User: The target is ribosomal protein L24 from the fungal group Agaricomycotina, possibly just one domain of it. The binder is an antibody Fv, numbered sequentially along each chain.

The target sequence is: MSSPLSKELRSKHTTRSLPIRKDDEVLIVRGKYKGREGKVTQVYRKKWVIHVERVHVEKSNAATVPVGIHPSNVVITNLKLDSDRRAILERKGSKESAKTEKKESGDVEMVE

The starting binder is: VH: EVQLLESGGGLVQPGGSLRLSCAASGFISSFRSMNWVRQAPGKGLEWVSSIYSEDGSTYYADSVKGRFTISRDNSKNTLYLQMNSLRAEDTAVYYCAGDGFRPSKRVWGQGTTVTVSS VL: DIQMTQSPSSLSASVGDRVTITCRSSQRIEMWLNWYQQKPGKAPKLLIFVIEFLASGVPSRFRGSGSETDFTLTISGLQPEDSATYYCQQSYSTSTTFGGGTKVEIK

Predicted structure:
């Protein structure tokens, strides 16, 4: 169950899409809720939907329920990184890394 | 919301150097990238340089490659632009800008003026 | 670097008019096109992101459209406070370049 990455993330990680996870940040690009941004609060792989923070509907009984959003209708704009996800990205990046150019770093170690 | 404030502008002769600073009121690591954008008097906006939070990678406009260096100090929440071998065409207001991870998050400073004149 | 070409460079219009500004990229930038508004002596302000989505607080009279290389900003019902210079910007590449700007003046 995968969603497209933003252009910046595709360039950095040398991949076009990833399986979407809870706590990833997304932009909804298609459907009724397009233009909304938020963190993924739930991923329902069996139902092929995600819930995005603050994307709800109000039922007639005044209860609010999350809206199911199809992963193909979102773009991942920020990745939740943990050790297994870093490993996935490293594995995908190593298939591409033989052709990767050197990157420049502008970090300042310490300035005082 | 993080606020940005540039400093270090001034008058300098051609061939000279200046270092610009951009102080943030919050964590600069909260942006996906930090950027310098300049605007010559009466002209449009020109992207100058970017530095990315995740890996510290840097990028430069062709017009400044080899002369300018972008850097950051995350512990001080400060972005820098070292400008060497300055030319008259580098005369501009220099803006510090932060691009958030969400495409809707774009934060700009007020600008600092650099004048390169003999 | 991706070149962004805006037209017109300036225009003059009356309150209530519909104005259209175009932006063309030198290569495909997919959906990664933003619009900025800049008033004299001020920093640019994000107006529209990802072609069509209004930034917070931006009135609905502003509309963005387009795809790939050709993009349009439309102001329907021009207001006095819309007097400003407008810039497109691509955020497709790490070299996030701007168009040349369009100055909008009120007659």
């Amino acid at each position: 169950m995968s969603s497209p990455l933003s252009k910046e993330l595709r360039s950095k990680h040398t991949t076009r899409s990833l399986p979407i996870r809870k706590d990833d940040e997304v932009l909804i690009v298609r459907g009724k809720y397009k233009g909304r941004e938020g963190k993924v609060t739930q991923v329902y792989r069996k139902k092929w939907v995600i819930h995005v923070e603050r994307v709800h509907v109000e039922k007639s009984n005044a209860a609010t329920v999350p809206v199911g959003i199809h992963p193909s209708n979102v773009v991942i704009t920020n990745l939740k990184l943990d050790s297994d996800r870093r490993a996935i990205l490293e594995r995908k990046g190593s298939k591409e890394s033989a052709k990767t150019e050197k990157k420049e770093s502008g970090d300042v170690e310490m300035v005082e | 919301e993080v606020q940005l404030l540039e400093s270090g502008g001034g008058l300098v002769q051609p061939g000279g150097s200046l270092r610009l600073s951009c102080a943030a009121s919050g964590f600069i690591s909260s942006f996906r990238s930090m950027n310098w954008v300049r605007q010559a008097p009466g002209k449009g906006l020109e992207w100058v340089s970017s530095i990315y939070s995740e890996d510290g990678s840097t990028y430069y406009a062709d017009s400044v490659k080899g002369r300018f260096t972008i850097s950051r100090d995350n512990s001080k929440n400060t972005l820098y632009l070292q400008m060497n071998s300055l030319r008259a065409e580098d005369t501009a207001v220099y803006y510090c800008a932060g691009d958030g991870f969400r495409p809707s998050k774009r934060v700009w400073g007020q600008g600092t003026t650099v004048t390169v004149s003999s | 670097d991706i070149q962004m070409t805006q037209s017109p460079s300036s225009l003059s219009a009356s309150v209530g008019d519909r104005v259209t500004i175009t932006c063309r990229s030198s290569q495909r930038i997919e959906m990664w096109l933003n619009w900025y508004q800049q008033k004299p002596g001020k920093a640019p302000k994000l107006l529209i992101f990802v072609i069509e989505f209004l930034a917070s607080g931006v009135p609905s009279r502003f509309r963005g459209s387009g795809s790939e290389t050709d993009f349009t900003l439309t102001i329907s019902g021009l207001q006095p406070e819309d007097s400003a210079t407008y810039y497109c910007q691509q955020s497709y590449s790490t070299s996030t370049t701007f168009g040349g700007g369009t100055k909008v003046e009120i007659k």

Where does it sit?

Advisor: It covers a charged helix carrying target K7, E8, R10 and K12, and strands carrying L27, E37, V75 and T77. Its heavy chain also reaches the target's C-terminal tail. Every structure and binding effect here is computed, not measured.

User: Heavy-chain R32, in CDR-H1, forms a salt bridge with target E8. Sort R32Y into one of three predicted bins: stronger binder, weaker binder, or no change.

Advisor: Weaker binder, by a wide predicted margin. No reliable pose emerges, plausibly because neutral tyrosine cannot pair charges with E8.

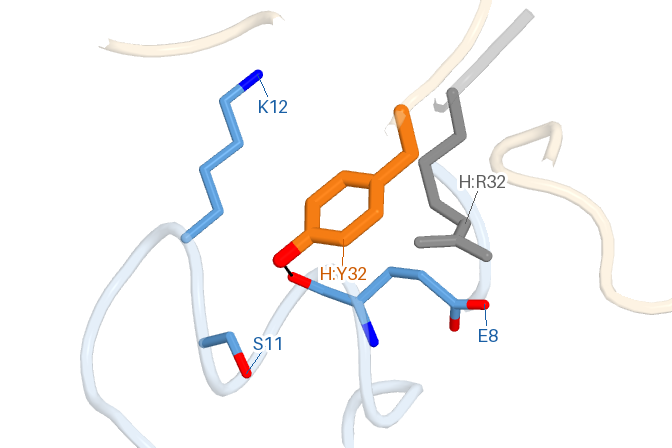
Heavy-chain R32Y near target E8, S11 and K12, with the old side chain gray, the new one orange and target residues blue. In every panel, a dashed line is a polar contact in that particular model; only those that persist from model to model count as bonds in the text.

User: Heavy-chain S104, in CDR-H3, hydrogen-bonds to target E37 through both backbone and side chain. Would you expect S104R to loosen the hold?

Advisor: Yes, the predicted hold loosens greatly, and the placement becomes uncertain. Arginine could complement a glutamate, but may be too long to fit where serine does.

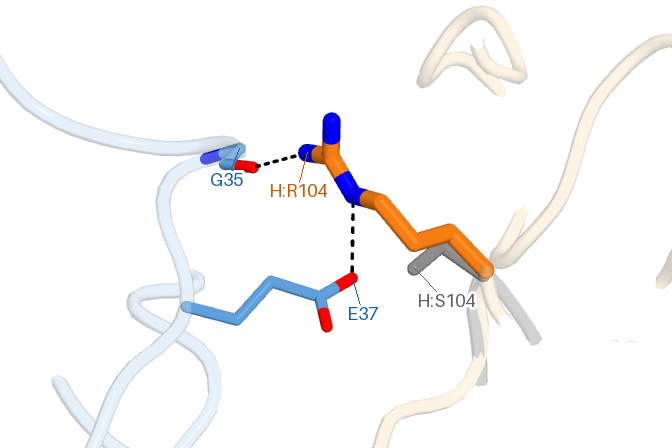
Heavy-chain S104R with target G35 and E37.

User: Heavy-chain F101, also in CDR-H3, rests against target N78. I'd welcome your opinion on whether F101Q pushes predicted affinity up or down.

Advisor: Down. Glutamine still touches N78, but the binder shifts, loses contacts with target E104 and G106 in the tail, and brings heavy-chain D99 near the like-charged target E8. The broad ring may seat this loop better than a flexible amide.

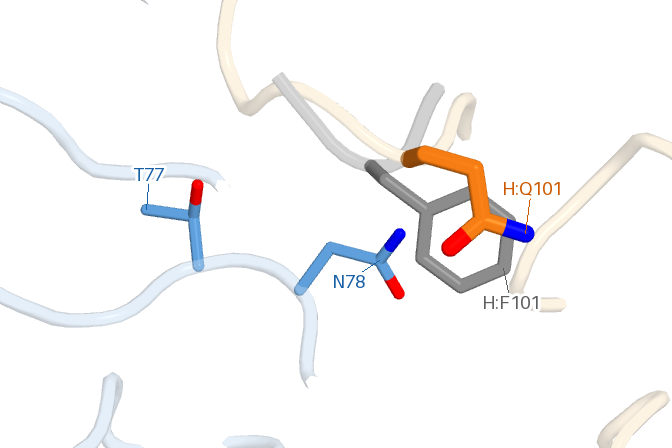
Heavy-chain F101Q with target T77 and N78.

User: Back at heavy-chain R32 and its bridge to target E8, is modelled binding worse or better with R32N?

Advisor: Much worse, most likely, with no dependable pose. Asparagine is polar but short and uncharged, so it presumably cannot replace the bridge.

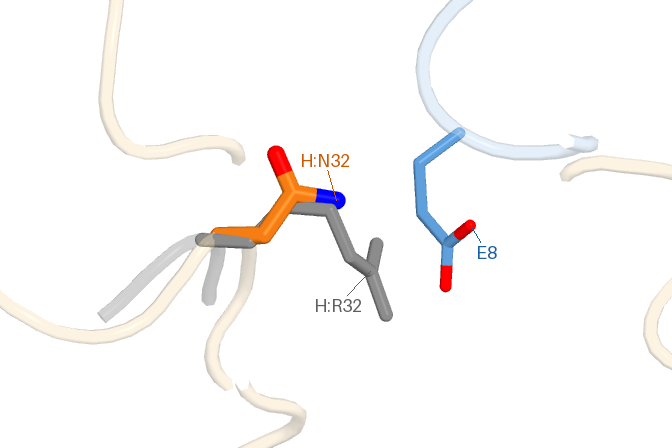
Heavy-chain R32N with target E8.

User: Heavy-chain S104G removes the hydroxyl that bonds to target E37. Is that a stronger binder, a weaker one, or no change?

Advisor: A far weaker binder, as predicted, and its position is unresolved. Since arginine also fares badly, this spot seems to need both small size and a hydroxyl. Glycine may also make the loop too flexible.

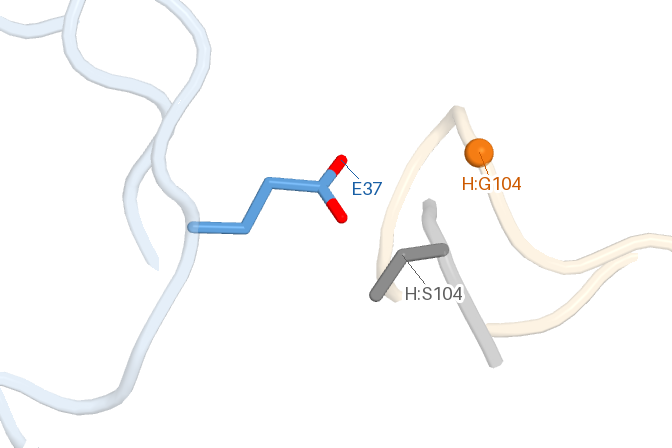
Heavy-chain S104G with target E37.

User: Would you expect heavy-chain R32K, again at the bridge to target E8, to loosen the hold?

Advisor: No, the predicted hold is about the same. Lysine keeps the salt bridge, suggesting that positive charge is what counts. The binder shifts and loses its tail contacts with E104 and G106 at no evident cost. The starting design remains the parent, the best so far on which each mutation is made.

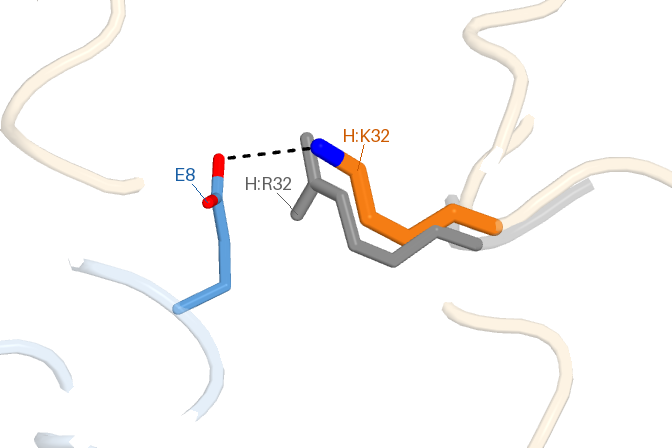
Heavy-chain R32K with target E8.

User: Heavy-chain P103, in CDR-H3, lies against target T77. Does P103L push affinity up or down?

Advisor: Up, in the prediction. Leucine keeps the T77 contact and adds a backbone hydrogen bond to target E37. Unlike proline, it has a backbone NH to donate, which probably explains the gain. The pose shifts, again giving up those tail contacts. This design becomes the parent.

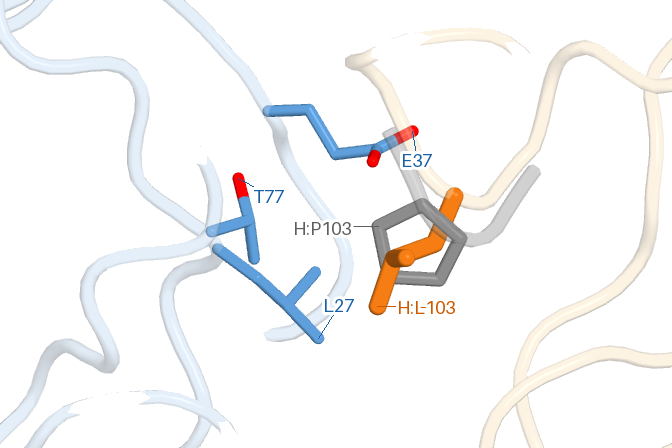
Heavy-chain P103L with target L27, E37 and T77.

User: Heavy-chain I28, in CDR-H1, has no lasting contact with the target. Does binding get worse or better with I28L?

Advisor: Most likely neither, by the prediction. Leucine makes no lasting contact either. The pose moves, and a hydrogen bond that the parent makes from heavy-chain E54 to target H13 disappears without apparent penalty.

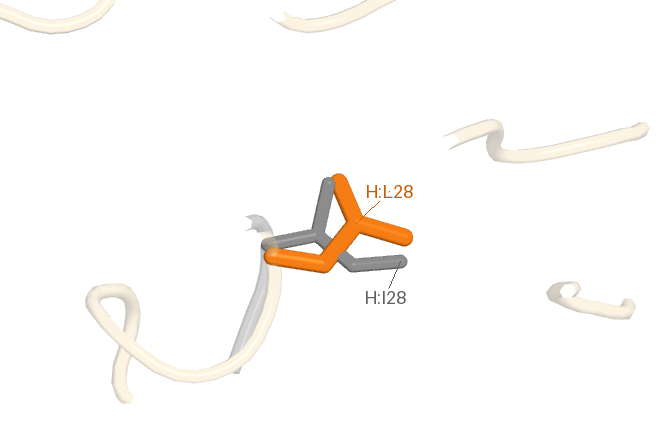
Heavy-chain I28L, with the old binder laid onto the new pose and no target residue close enough to draw.

User: In this parent, heavy-chain R32 still pairs with target E8. Which bin does R32K fall into now?

Advisor: No predicted change to speak of. The salt bridge survives, supporting the charge explanation, while a shift breaks the bond from heavy-chain E54 to target H13. The parent keeps arginine.

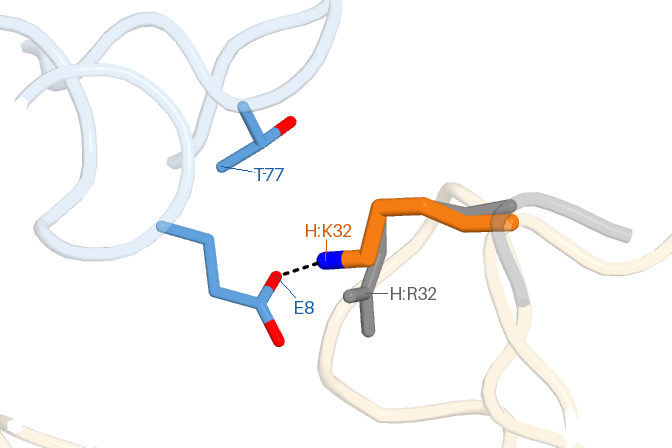
Heavy-chain R32K with target E8 and T77.

User: Heavy-chain E54, in CDR-H2, touches target L81 besides bonding to H13. Would you expect E54A to loosen the hold?

Advisor: Yes, the modelled hold loosens. The binder shifts, and alanine makes no consistent contact. Losing the H13 bond was tolerable elsewhere, so the cost may come from giving up the side chain's reach and charge altogether.

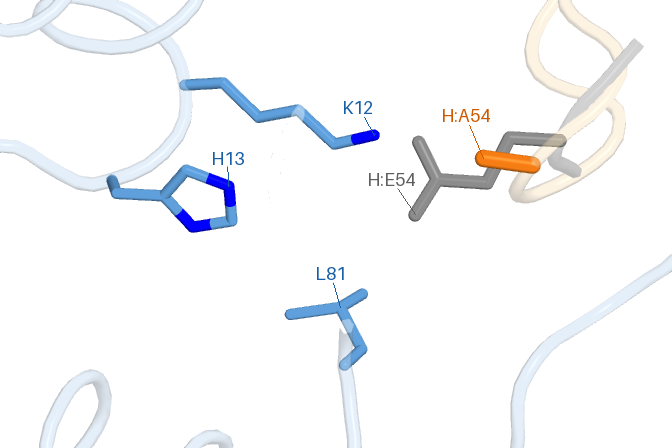
Heavy-chain E54A with target K12, H13 and L81.

User: Heavy-chain S29, in CDR-H1, doesn't consistently touch the target. What is your opinion of S29T, affinity up or down?

Advisor: Neither direction, the prediction suggests. The pose shifts, but threonine also finds no steady partner, so its extra methyl seems to have nothing to act on.

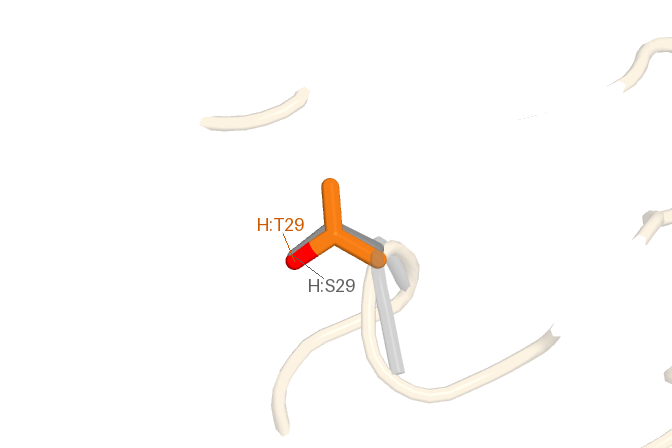
Heavy-chain S29T, with no target residue close enough to draw.

User: Heavy-chain E54D shortens the side chain that meets target H13 and L81. Can you tell me whether binding gets worse or better?

Advisor: Most likely neither, as modelled. In a shifted pose, aspartate trades those contacts for a salt bridge with target K12. Either acid seems able to find a partner on this helix, whereas alanine cannot. The parent keeps glutamate.

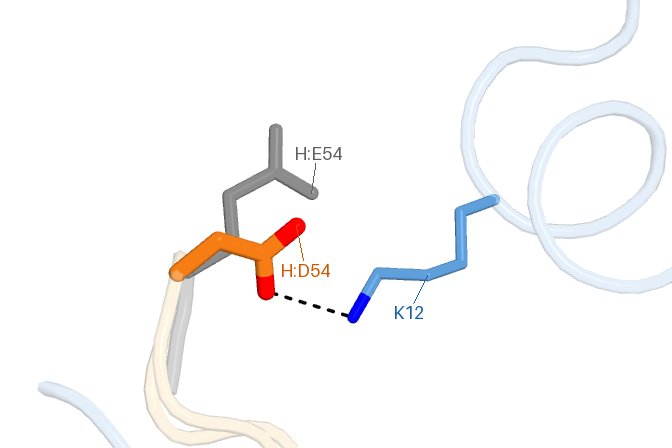
Heavy-chain E54D with target K12, the old binder laid onto the new pose.

User: Light-chain F53, in CDR-L2, lies over target K34 and G35. Sort F53W: stronger, weaker, or no change?

Advisor: Far weaker, by prediction, with no trustworthy pose. Glycine lets a ring lie close to the target's backbone, and the larger indole may not fit that space.

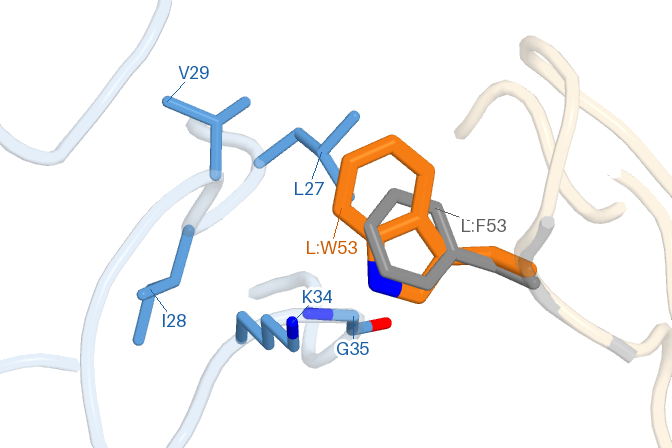
Light-chain F53W with target L27, I28, V29, K34 and G35.

User: Light-chain Y92, in CDR-L3, leans on target K7. Would you expect Y92L to loosen the hold?

Advisor: Yes, it is predicted to loosen. The pose shifts, yet leucine still touches K7, so the contacts alone don't explain it. An aromatic face may suit lysine's long chain and charge better.

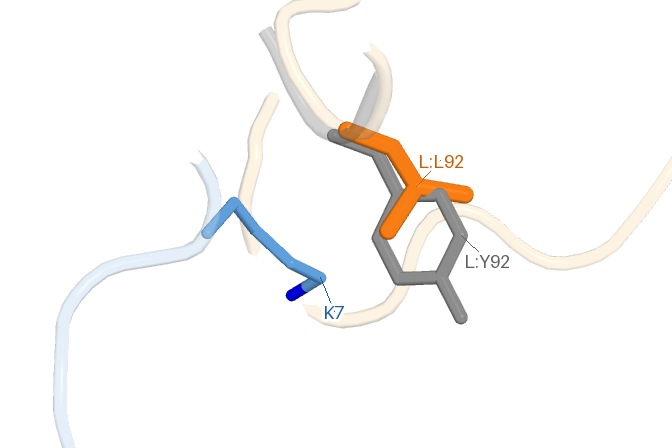
Light-chain Y92L with target K7, the old binder laid onto the new pose.

User: Does heavy-chain R32P, replacing the salt-bridge partner of target E8, push affinity up or down?

Advisor: Sharply down, in the prediction. Proline touches E8 but cannot bridge to it. The binder shifts, heavy-chain D99 comes near E8, and heavy-chain D55 loses its salt bridge with target K12. Like tyrosine and asparagine, proline lacks the charge this position appears to need.

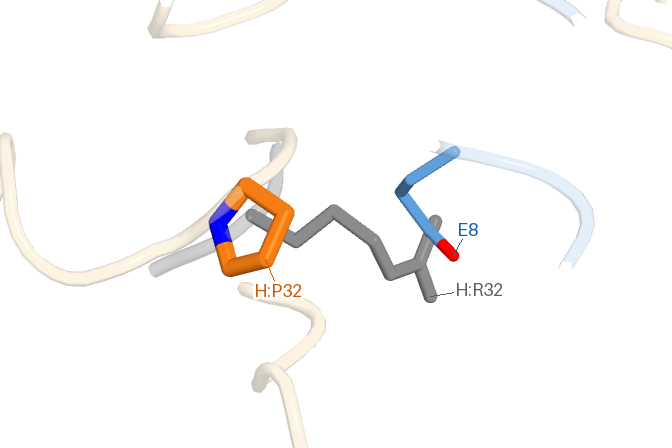
Heavy-chain R32P with target E8, the old binder laid onto the new pose.

User: Light-chain T94, in CDR-L3, has no stable contact with the target. Is binding worse or better with T94L?

Advisor: Much better, the prediction says. Leucine nestles against target E8, S11 and K12, and heavy-chain R102 gains a contact with target G38. Even charged residues have nonpolar stems, and leucine probably reaches a surface that threonine is too short to cover. This mutation is kept.

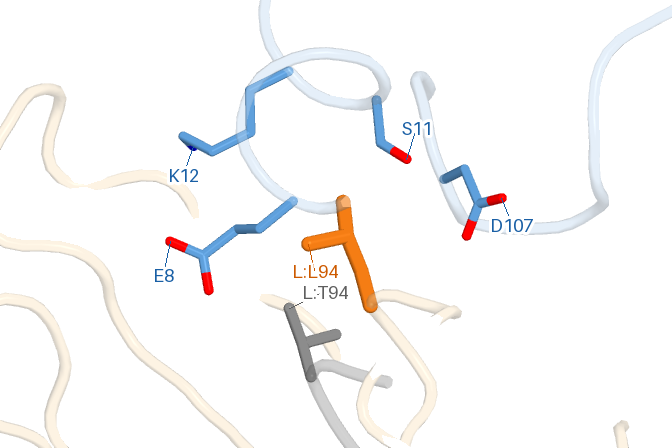
Light-chain T94L with target E8, S11, K12 and D107.

User: Which design is best overall?

Advisor: The one combining heavy-chain P103L and light-chain T94L. It is predicted to bind far better than the start, with a confidently modelled interface.

Its sequence is: VH: EVQLLESGGGLVQPGGSLRLSCAASGFISSFRSMNWVRQAPGKGLEWVSSIYSEDGSTYYADSVKGRFTISRDNSKNTLYLQMNSLRAEDTAVYYCAGDGFRLSKRVWGQGTTVTVSS VL: DIQMTQSPSSLSASVGDRVTITCRSSQRIEMWLNWYQQKPGKAPKLLIFVIEFLASGVPSRFRGSGSETDFTLTISGLQPEDSATYYCQQSYSLSTTFGGGTKVEIK

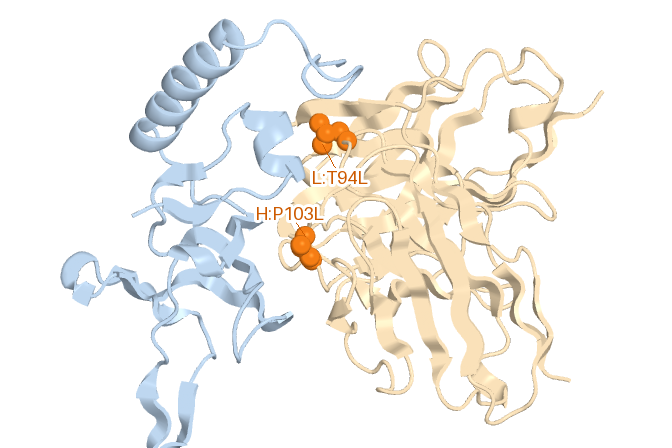
The whole final complex, target pale blue and binder pale orange, with side chains that differ from the start as orange spheres.

User: What does this target want from a binder?

Advisor: Along the target's helix, the predictions favor arginine or lysine at heavy-chain 32 for E8, an acid at heavy-chain 54, tyrosine at light-chain 92 against K7, and leucine at light-chain 94. On the strands, they favor phenylalanine at heavy-chain 101 and light-chain 53, with heavy-chain L103 and S104 both hydrogen-bonding to target E37.

Heavy-chain R102 also bridges to target E25 and E53, and light-chain M31 and W32 cover target V75, though these positions are untested. Conservative swaps at heavy-chain 28 and 29 offer little, and the tail contacts appear dispensable.

The predictions argue against an uncharged residue at heavy-chain 32, alanine at 54, glycine or arginine at 104, giving up the rings at heavy-chain 101 or light-chain 92, and enlarging the ring at light-chain 53.